The target is a winged helix-turn-helix transcriptional regulator from Treponema parvum, and the binder is a 68-residue minibinder.

Target: MDIEKIYNAFREEIPVFTAFSDDERFKLFLRILQAGETGIHVNAVKALSHLSRPAVSHHLKILKTCGLIDFRKSGTKIYYYVSCKDKFSKLKKNLSILSQGIQDTDLEEIASSDEIKEILGSDK

Starting binder: QNESEEEIEEFESILKEIASNIIIIFAAISSDDEEVKRIIKKAARALKNGDFADAIRYLLELEKILQQ

Folding the sequences together gives this model.
């Protein structure tokens, strides 16, 4: 078990987790994800949200700064698209391997809370 | 139409798995700290209840404590 590697992997994603801790920002991200690889025009993003246009612009800036979305230009138009899918799939795989190792080898000493096991293990 | 609702569900499932695995890992490295254990339990409950923002905030709190 390389706990330091796990910790560093999580630490590098703190800006991403912080970006998702705002419910409206997470919903906005999902709407951009919904547009697929072609992306969504910035004006359409703003029109889809019940938030004010300045509030949407603020969330888009945070999402882009964190590397969650990016934009491309097509002529004079700007389209936003989700740019983080591969990163999250890799993170899921790496964390699953490490957490499974914990469960299989040292569970009773390390994950001693039956409540935690019941809450998380019921997903399996 | 787009089958984009499935893509959202798939991504949310990926995020939930990531959060669940982080909770398990933090529980593993924090066996003796009662404050950390309490926060881990709150994160796990929030995640099970679908309160993703709360689960994330608890995980960020844990990271700050473990950073010491």
């Amino acid at each position: 078990m390389d706990i330091e590697k796990i910790y560093n992997a999580f630490r590098e994603e703190i800006p991403v987790f912080t970006a998702f801790s705002d419910d409206e920002r997470f919903k906005l991200f999902l709407r951009i994800l919904q547009a697929g690889e072609t992306g969504i025009h910035v004006n359409a993003v703003k029109a889809l949200s019940h938030l004010s246009r300045p509030a949407v612009s603020h969330h888009l800036k945070i999402l882009k700064t964190c590397g969650l979305i990016d934009f491309r230009k097509s002529g004079t138009k700007i389209y936003y698209y989700v740019s983080c899918k591969d990163k999250f799939s890799k993170l899921k795989k790496n964390l699953s391997i490490l957490s499974q190792g914990i469960q299989d080898t040292d569970l009773e000493e390390i994950a001693s809370s039956d409540e935690i096991k019941e809450i998380l293990g019921s997903d399996k | 139409q787009n089958e984009s609702e499935e893509e959202i569900e798939e991504f949310e499932s990926i995020l939930k798995e990531i959060a669940s695995n982080i909770i398990i890992i933090f529980a593993a490295i924090s066996s003796d700290d009662e404050e950390v254990k309490r926060i881990i339990k709150k994160a796990a409950r929030a995640l099970k209840n679908g309160d993703f923002a709360d689960a994330i905030r608890y995980l960020l709190e844990l990271e700050k404590i473990l950073q010491q």

Every structure and every binding effect described here is a computed prediction, not a laboratory measurement.

The starting binder is the first current lead. One mutant carries four substitutions. Ile8Asn, Leu15Val and Ile22Phe are on the binder's first helix, where Ile8 packs against the target's Leu30 and Gln34, Leu15 against Phe20, Phe26 and Phe88, and Ile22 against Phe10, Phe17 and Leu95. Ala53Ser is on the third helix, where Ala53 touches the target's Ser21. Would this set be a gain or a loss for binding to the target?

Result: A loss, and a large one, is predicted; the current lead stays. The model does not settle on a reliable arrangement of the two proteins, so the new side chains' contacts cannot be read. One possible factor is Asn8, which puts a polar group where a greasy one met Leu30, but the four substitutions are not separated.

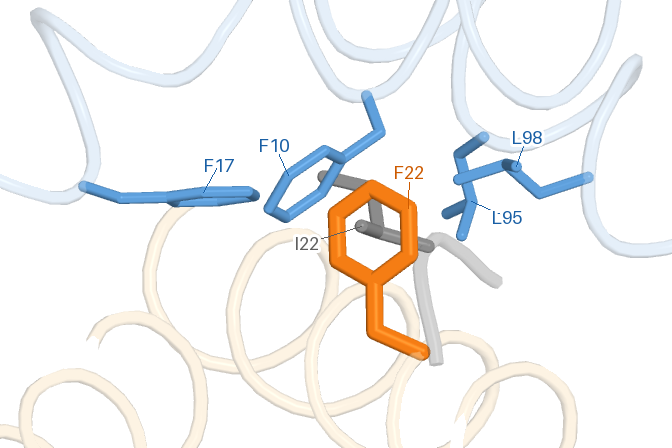
Close-up of Ile22Phe with the target's Phe10, Phe17, Leu95 and Leu98; the old side chain is gray, the new one orange and the target's residues blue. In every panel, a dashed line is a polar contact in that particular model; only those that persist from model to model count as bonds in the text.

The next mutant combines Phe11Met, Ala27Trp, Leu47Tyr and Leu66Asp. On the first helix, Phe11 packs among the target's Phe20, Phe29, Leu33 and Phe88, while Ala27 only grazes Ile110 and Ile116. Leu47, on the second helix, lightly touches Leu120, and Leu66, on the third, packs against Tyr7. If the binder carried all four, would its binding to the target get stronger?

Result: No, it is predicted to weaken greatly, and the current lead is kept. Again no trustworthy complex emerges, so there are no new contacts to compare. Asp66 may contribute, since it places a charge where a greasy side chain met Tyr7, but any of the four could matter.

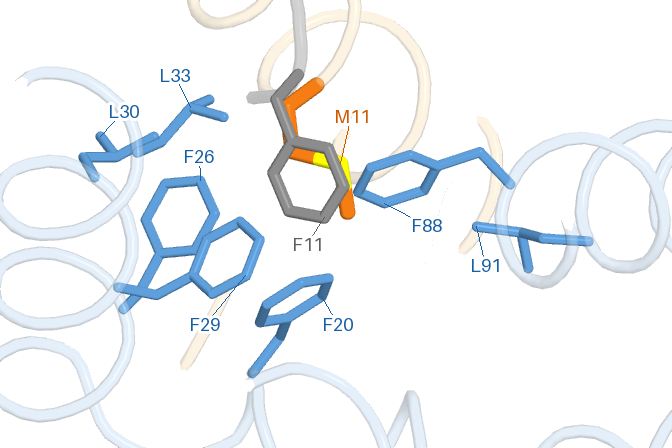
Close-up of Phe11Met with the target's Phe20, Phe26, Phe29, Leu30, Leu33, Phe88 and Leu91.

Glu7 lies in the loop before the first helix and forms a salt bridge with the target's Lys85. Consider Glu7Arg alone, which reverses the charge. Classify its effect on interface affinity: enhancing, neutral, or detrimental?

Result: Enhancing, by a large predicted margin; this mutant becomes the current lead. Arg7 itself only brushes the target's Leu33 and Cys84, and the salt bridge is gone. Elsewhere, the binder's Glu10 now pairs with the target's Lys92 and Ile8 reaches Leu33. Arg7's own contacts do not explain so large a gain.

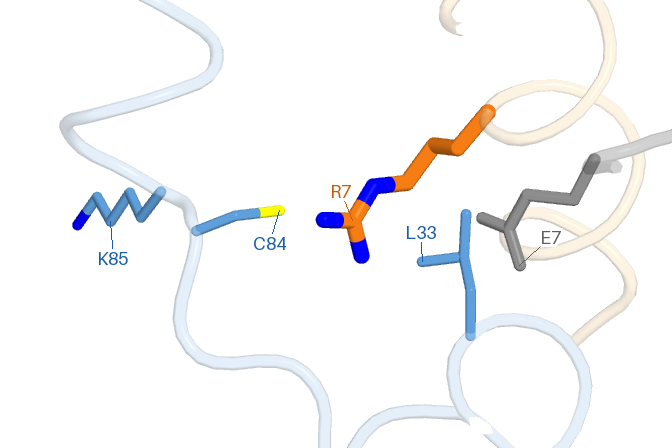
Close-up of Glu7Arg with the target's Leu33, Cys84 and Lys85.

Ile40 sits on the second helix, in light contact with the target's Ile116. Would Ile40Val, which trims the side chain by one carbon, be a gain or a loss for binding to the target?

Result: A loss, predicted to be large, so Ile40 stays in the current lead. Val40 touches Ile116 just as lightly as before. Some first-helix contacts disappear, including that of the binder's Phe26 with the target's Ile6, but the contacts at position 40 do not account for the size of the drop.

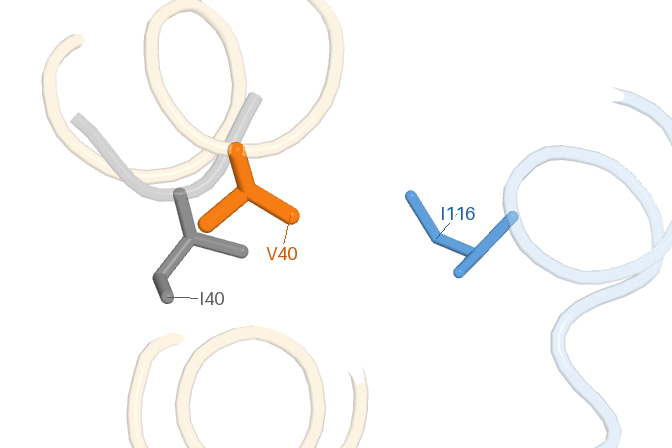
Close-up of Ile40Val with the target's Ile116.

Another mutant carries Glu10His, Ile18Leu, Ala27Arg and Lys41Glu. Glu10, on the first helix, packs on the target's Phe88 and forms a salt bridge with Lys92. On the same helix, Ile18 packs against Phe17, Leu91, Leu95 and Leu98, and Ala27 against Ile116. Lys41, on the second helix, lies against Glu115. If the binder carried this set, would its binding to the target get stronger?

Result: No, it is predicted to weaken by a large margin; the current lead is unchanged. His10 keeps Phe88 but loses the salt bridge, Leu18 keeps its neighbors and adds Glu13, and Arg27 and Glu41 hold no steady contact. Like charges on Glu41 and the target's Glu115 may be one cost, though no single substitution can be blamed.

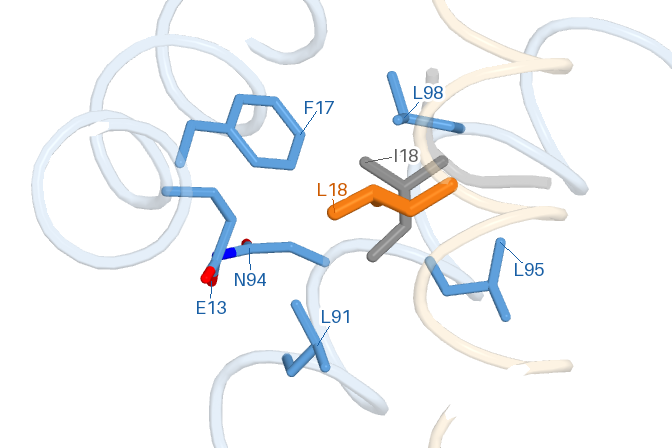
Close-up of Ile18Leu with the target's Glu13, Phe17, Leu91, Asn94, Leu95 and Leu98.

Glu12, on the first helix, packs against the target's Phe26 and Leu30. Classify the effect of Glu12Lys on interface affinity: enhancing, neutral, or detrimental?

Result: Detrimental, with a large predicted loss, so Glu12 remains. Lys12 keeps only a faint touch on Leu30 and leaves Phe26. Lost packing may contribute, but it seems too small a change to explain the whole effect.

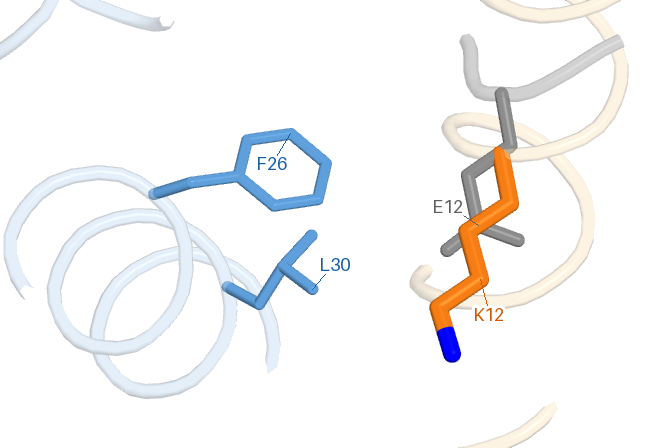
Close-up of Glu12Lys with the target's Phe26 and Leu30.

Two loop substitutions come together: Ser4Ala and Glu6Ile. Ser4 packs on the target's Gln34, while Glu6 has no lasting contact with the target. Would the pair be a gain or a loss for binding to the target?

Result: A gain, a plain one by prediction, and the double mutant becomes the current lead. Ala4 leaves Gln34 and only skims Lys85, whereas Ile6 packs against Leu33 and Phe88. A greasy side chain suits those greasy neighbors, which may be where the gain arises, though neither substitution is tested alone.

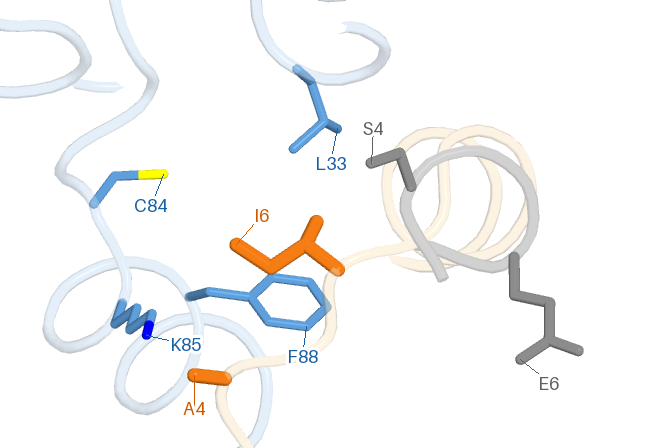
Close-up of Ser4Ala and Glu6Ile, with the old binder laid onto the new pose, and the target's Leu33, Cys84, Lys85 and Phe88.

This mutant carries Arg7Thr, Ile8Val, Ile14Leu and Ile56Met. Arg7, in the loop, barely meets the target's Leu33. On the first helix, Ile8 packs on Leu30 and Gln34, and Ile14 on Phe88, Leu91, Lys92 and Leu95. Ile56, on the third helix, packs on Phe17 and Ser21. If the binder carried all four, would its binding to the target get stronger?

Result: Yes, it is predicted to get plainly stronger, and all four enter the current lead. Thr7 touches Leu33 no more than Arg7 did. Val8 adds Leu33, Leu14 gives up Phe88 but keeps the rest, and Met56 adds Phe20. Met56's longer side chain may help by reaching that extra ring, but the credit belongs to the group.

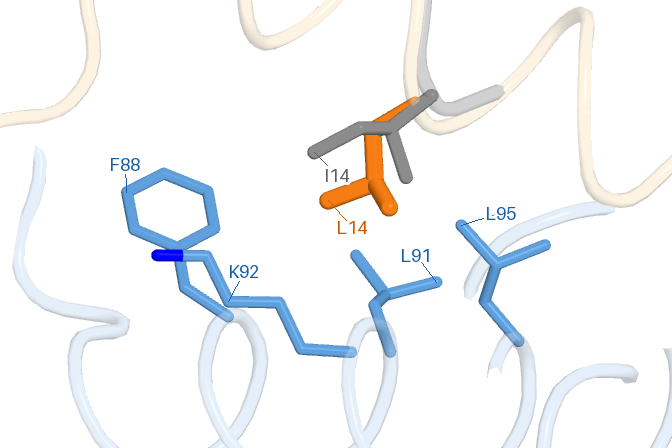
Close-up of Ile14Leu with the target's Phe88, Leu91, Lys92 and Leu95.

Asn21, on the first helix, hydrogen-bonds to the target's Ser99 and packs on Ile102. Leu60, on the third helix, packs on Ile14, Phe17 and Thr18. Classify the combined effect of Asn21Phe and Leu60Val on interface affinity: enhancing, neutral, or detrimental?

Result: Neutral by prediction, so the current lead stays. Phe21 loses the hydrogen bond but packs on Leu95, Leu98, Ser99 and Ile102; the smaller Val60 lets go of Ile14. Greasy contact gained at one position may offset what is lost at both.

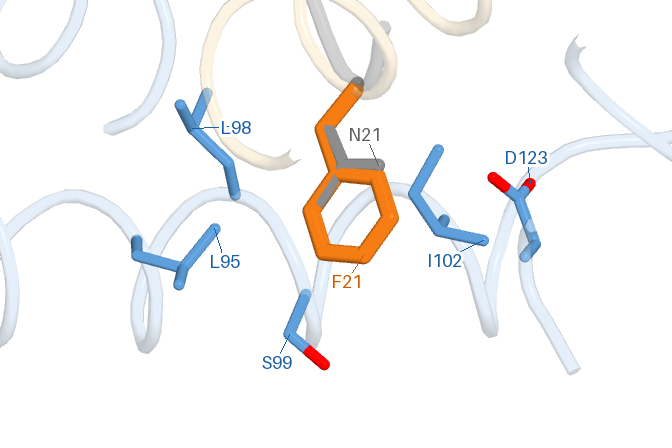
Close-up of Asn21Phe with the target's Leu95, Leu98, Ser99, Ile102 and Asp123.

Four more substitutions appear together: Lys48Tyr, Arg57His, Glu63Met and Gln67Thr. Lys48, on the second helix, packs on the target's Glu118. On the third helix, Arg57 hydrogen-bonds to the backbone of Ser21, Glu63 forms a salt bridge with Arg11 while packing on Phe10 and Ile14, and Gln67 just grazes Arg11. Would the set be a gain or a loss for binding to the target?

Result: A loss, predicted to be plain, and none is carried forward. The binder shifts on the target. Tyr48 packs on Glu115, Glu118 and Ile119, His57 scarcely meets Ser21, Met63 packs on Phe10, Ile14 and Phe17, and Thr67 makes only light contacts. Losing the charge pairing with Arg11 may hurt, but the shift and the other substitutions blur the cause.

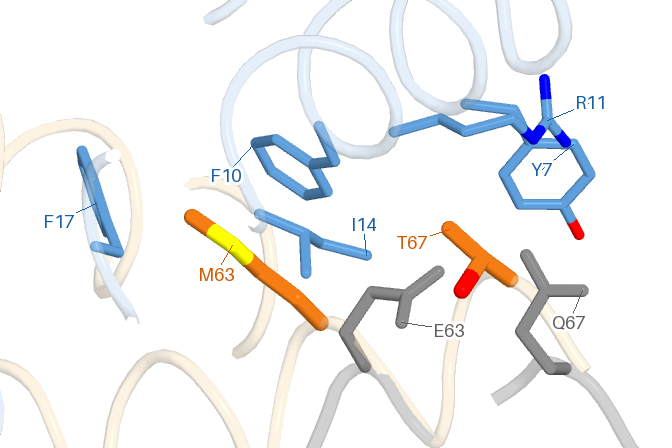
Close-up of Glu63Met and Gln67Thr with the target's Tyr7, Phe10, Arg11, Ile14 and Phe17.

Asn21Phe returns, now with Glu63His. In the current lead, Asn21 hydrogen-bonds to the target's Ser99 and packs on Ile102, while Glu63 pairs with Arg11 and packs on Phe10 and Ile14. If the binder carried both, would its binding to the target get stronger?

Result: No, binding is predicted to stay about the same, and the current lead is kept. Phe21 again packs on Leu95, Leu98, Ser99 and Ile102. His63 keeps Phe10 and Ile14 but loses the salt bridge. The added greasy packing may compensate for the lost charge pairing.

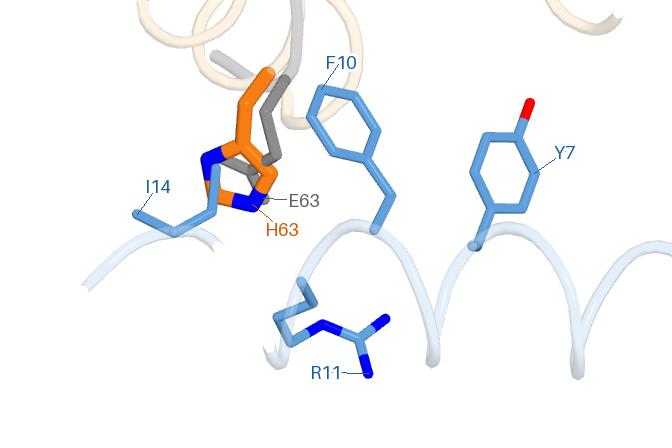
Close-up of Glu63His with the target's Tyr7, Phe10, Arg11 and Ile14.

Lys48, on the second helix, packs on the target's Glu118. Classify the effect of Lys48Arg on interface affinity: enhancing, neutral, or detrimental?

Result: Neutral, according to the prediction; Lys48 stays in the current lead. Arg48 packs on Glu118 too. Both side chains are long and positively charged, which probably explains why they are interchangeable beside an acidic residue.

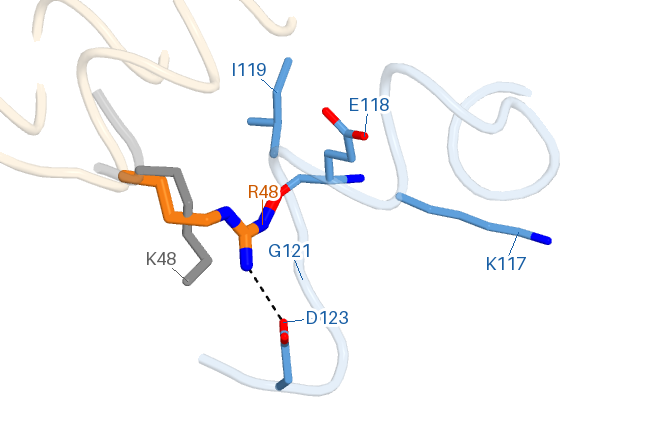
Close-up of Lys48Arg with the target's Lys117, Glu118, Ile119, Gly121 and Asp123.

A further mutant has Phe11Tyr and Ile25Leu on the first helix, with Leu59Ile and Leu62Ala on the third. Phe11 packs among the target's Phe20, Phe29, Leu30, Leu33 and Phe88; Ile25 meets Ile6, Leu98, Gly101 and Ile102; Leu59 packs on Phe17 and Leu62 on Phe10. Would the four be a gain or a loss for binding to the target?

Result: A loss, plain in the prediction, and the current lead does not change. Tyr11 drops Leu30 and Phe88 and gains Cys84. Leu25 keeps Ile6 and gains Tyr7 but loses the rest, Ile59 moves from Phe17 to Phe10, and Ala62 has no steady contact. Reduced greasy packing is a likely factor, shared among the substitutions.

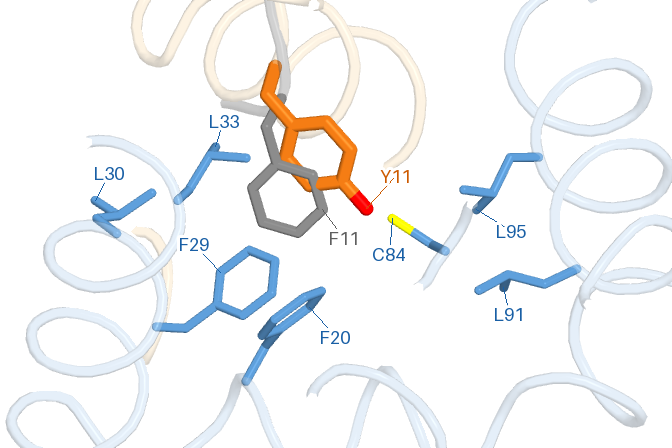
Close-up of Phe11Tyr with the target's Phe20, Phe29, Leu30, Leu33, Cys84, Leu91 and Leu95.

Consider Asn2His, Ala28Gly, Leu60Tyr and Glu63Trp together. Asn2, in the loop, lightly touches the target's Lys85, and Ala28, on the first helix, brushes Thr105 and Ile110. On the third helix, Leu60 packs on Ile14, Phe17 and Thr18, and Glu63 pairs with Arg11 while packing on Phe10 and Ile14. If the binder carried this set, would its binding to the target get stronger?

Result: No, a large weakening is predicted, so the current lead stands. His2 has no steady contact, and Gly28 only skims Ile102 and Ile110. Tyr60 keeps Thr18 alone, while Trp63 hydrogen-bonds to the backbone of Arg11 and packs on Ile14 and Pro15. Lost greasy packing at position 60 may contribute, but the four effects cannot be separated.

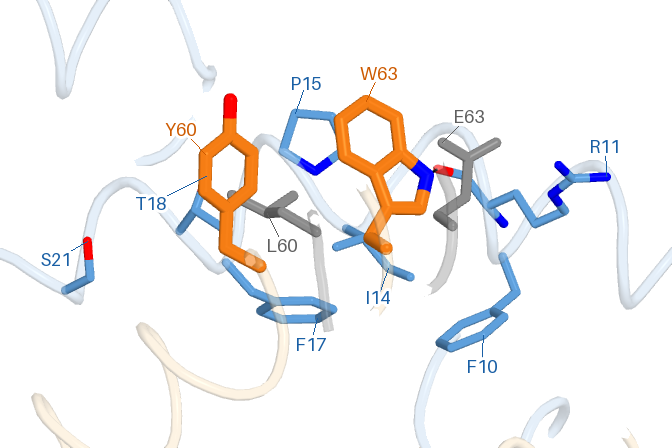
Close-up of Glu63Trp and Leu60Tyr with the target's Phe10, Arg11, Ile14, Pro15, Phe17, Thr18 and Ser21.

Phe11, on the first helix, packs on the target's Phe20, Phe29, Leu30, Leu33 and Phe88. Classify the effect of Phe11Leu, made alone, on interface affinity: enhancing, neutral, or detrimental?

Result: Neutral by prediction; the current lead keeps Phe11. Leu11 still packs on Phe20, Phe29 and Phe88, though it loses Leu30 and Leu33. Its greasy character may be enough here, even without an aromatic ring.

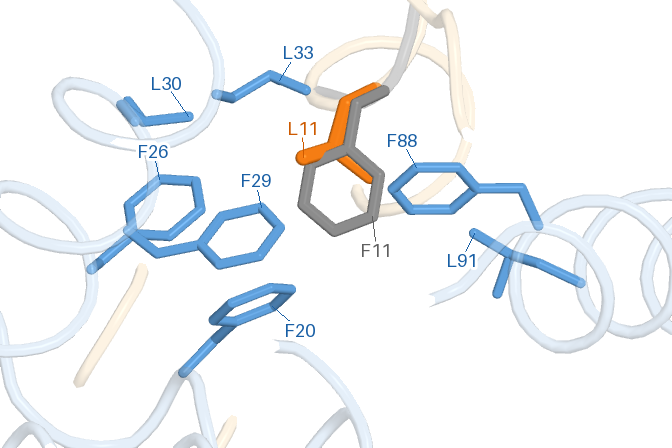
Close-up of Phe11Leu with the target's Phe20, Phe26, Phe29, Leu30, Leu33, Phe88 and Leu91.

Lys41, on the second helix, lightly touches the target's Ser113 and Glu115. Would Lys41Arg be a gain or a loss for binding to the target?

Result: Neither one, in the prediction, and Lys41 is retained. Arg41 forms a salt bridge with Glu115. Because lysine already supplies a positive charge nearby, the swap may change little overall.

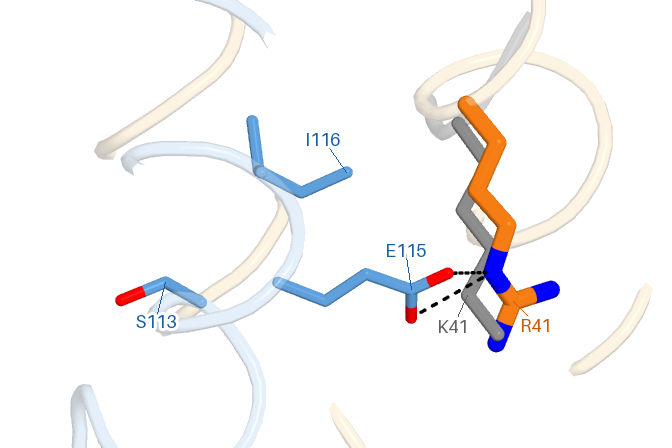
Close-up of Lys41Arg with the target's Ser113, Glu115 and Ile116.

Ile6Leu, Ile22Trp, Ile29Phe and Met56Val come as a set. In the loop, Ile6 packs on the target's Leu33 and Phe88. On the first helix, Ile22 packs on Phe10, Phe17 and Leu98, and Ile29 on Ile3. Met56, on the third, packs on Phe17, Phe20 and Ser21. If the binder carried all four, would its binding to the target get stronger?

Result: No, it is predicted to become much weaker, and the current lead stays. Leu6 loses Leu33 and Val56 loses Phe20, yet Phe29 adds Leu107, and Trp22 adds Ile6, Ala9 and a hydrogen bond to Glu13. Counting contacts would not foretell this outcome; the bulk of Trp22 may disturb the fit, but that is not isolated.

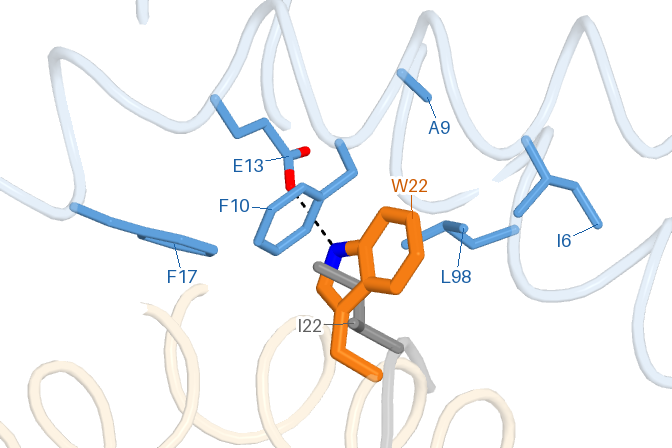
Close-up of Ile22Trp with the target's Ile6, Ala9, Phe10, Glu13, Phe17 and Leu98.

One mutant joins Ile6Arg in the loop, Phe11Gln and Ile25Phe on the first helix, and Ala53Tyr on the third. Ile6 packs on the target's Leu33 and Phe88, and Phe11 on Phe20, Phe29, Leu30, Leu33 and Phe88. Ile25 packs on Ile6, Leu98, Gly101 and Ile102, and Ala53 on Ser21, Asp22 and Asp23. Classify the combined effect on interface affinity: enhancing, neutral, or detrimental?

Result: Detrimental, with a large predicted loss; the current lead is not replaced. The modelled complex is too uncertain for its contacts to be read. Charged Arg6 and polar Gln11 are poor matches for such greasy surroundings, a likely but unseparated cause.

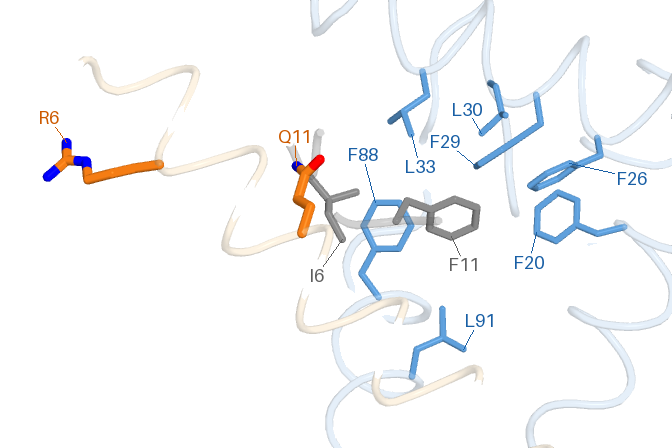
Close-up of Phe11Gln and Ile6Arg, with the mutant laid onto the earlier design's pose, and the target's Phe20, Phe26, Phe29, Leu30, Leu33, Phe88 and Leu91.

The best design overall is therefore the mutant that brought in Thr7, Val8, Leu14 and Met56, on top of the earlier Ala4 and Ile6. Its predicted improvement over the starting binder is large.

Best design: QNEAEITVEEFESLLKEIASNIIIIFAAISSDDEEVKRIIKKAARALKNGDFADAMRYLLELEKILQQ

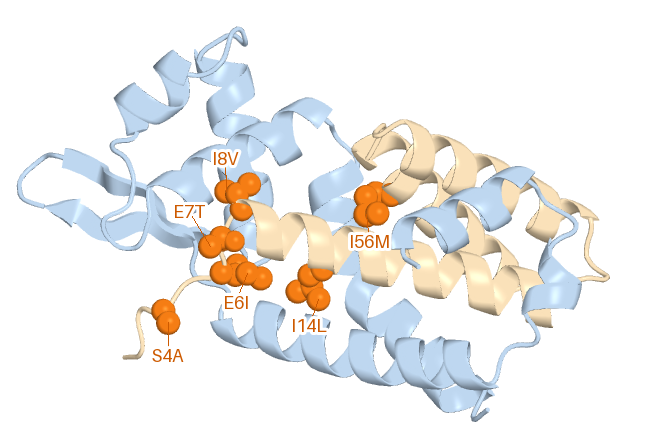
The whole final complex, with the target pale blue, the binder pale orange and the side chains that differ from the start shown as orange spheres.

What does this target want from a binder? The predictions favor a greasy first helix, with residues 8, 11, 14, 15, 18, 22, 25, 26 and 29 facing the target's many greasy side chains. Position 11 accepts Phe or Leu; Met, Tyr and Gln appear there only in losing groups. Ile6 extends this surface toward Leu33 and Phe88. On the third helix, Met56, Leu59, Leu60, Leu62 and Leu66 continue it, mostly against Phe10 and Phe17.

Charge matters at the edges. A positive side chain suits positions 41 and 48, near the target's Glu115 and Glu118, and Lys or Arg serves equally well. Keeping Glu12 and Ile40 is favored by single substitutions, although the contacts do not fully say why. Glu7 is best replaced, despite its salt bridge. Asn21 and Glu63 look more flexible: Phe21 is neutral in two pairs, one of them with His63.

The predictions advise against polar or charged residues at the greasy positions, and give reason for caution with bulky aromatics at position 22. Those warnings rest on grouped substitutions, so they remain tentative. More contacts, or an extra salt bridge, do not by themselves promise a better binder.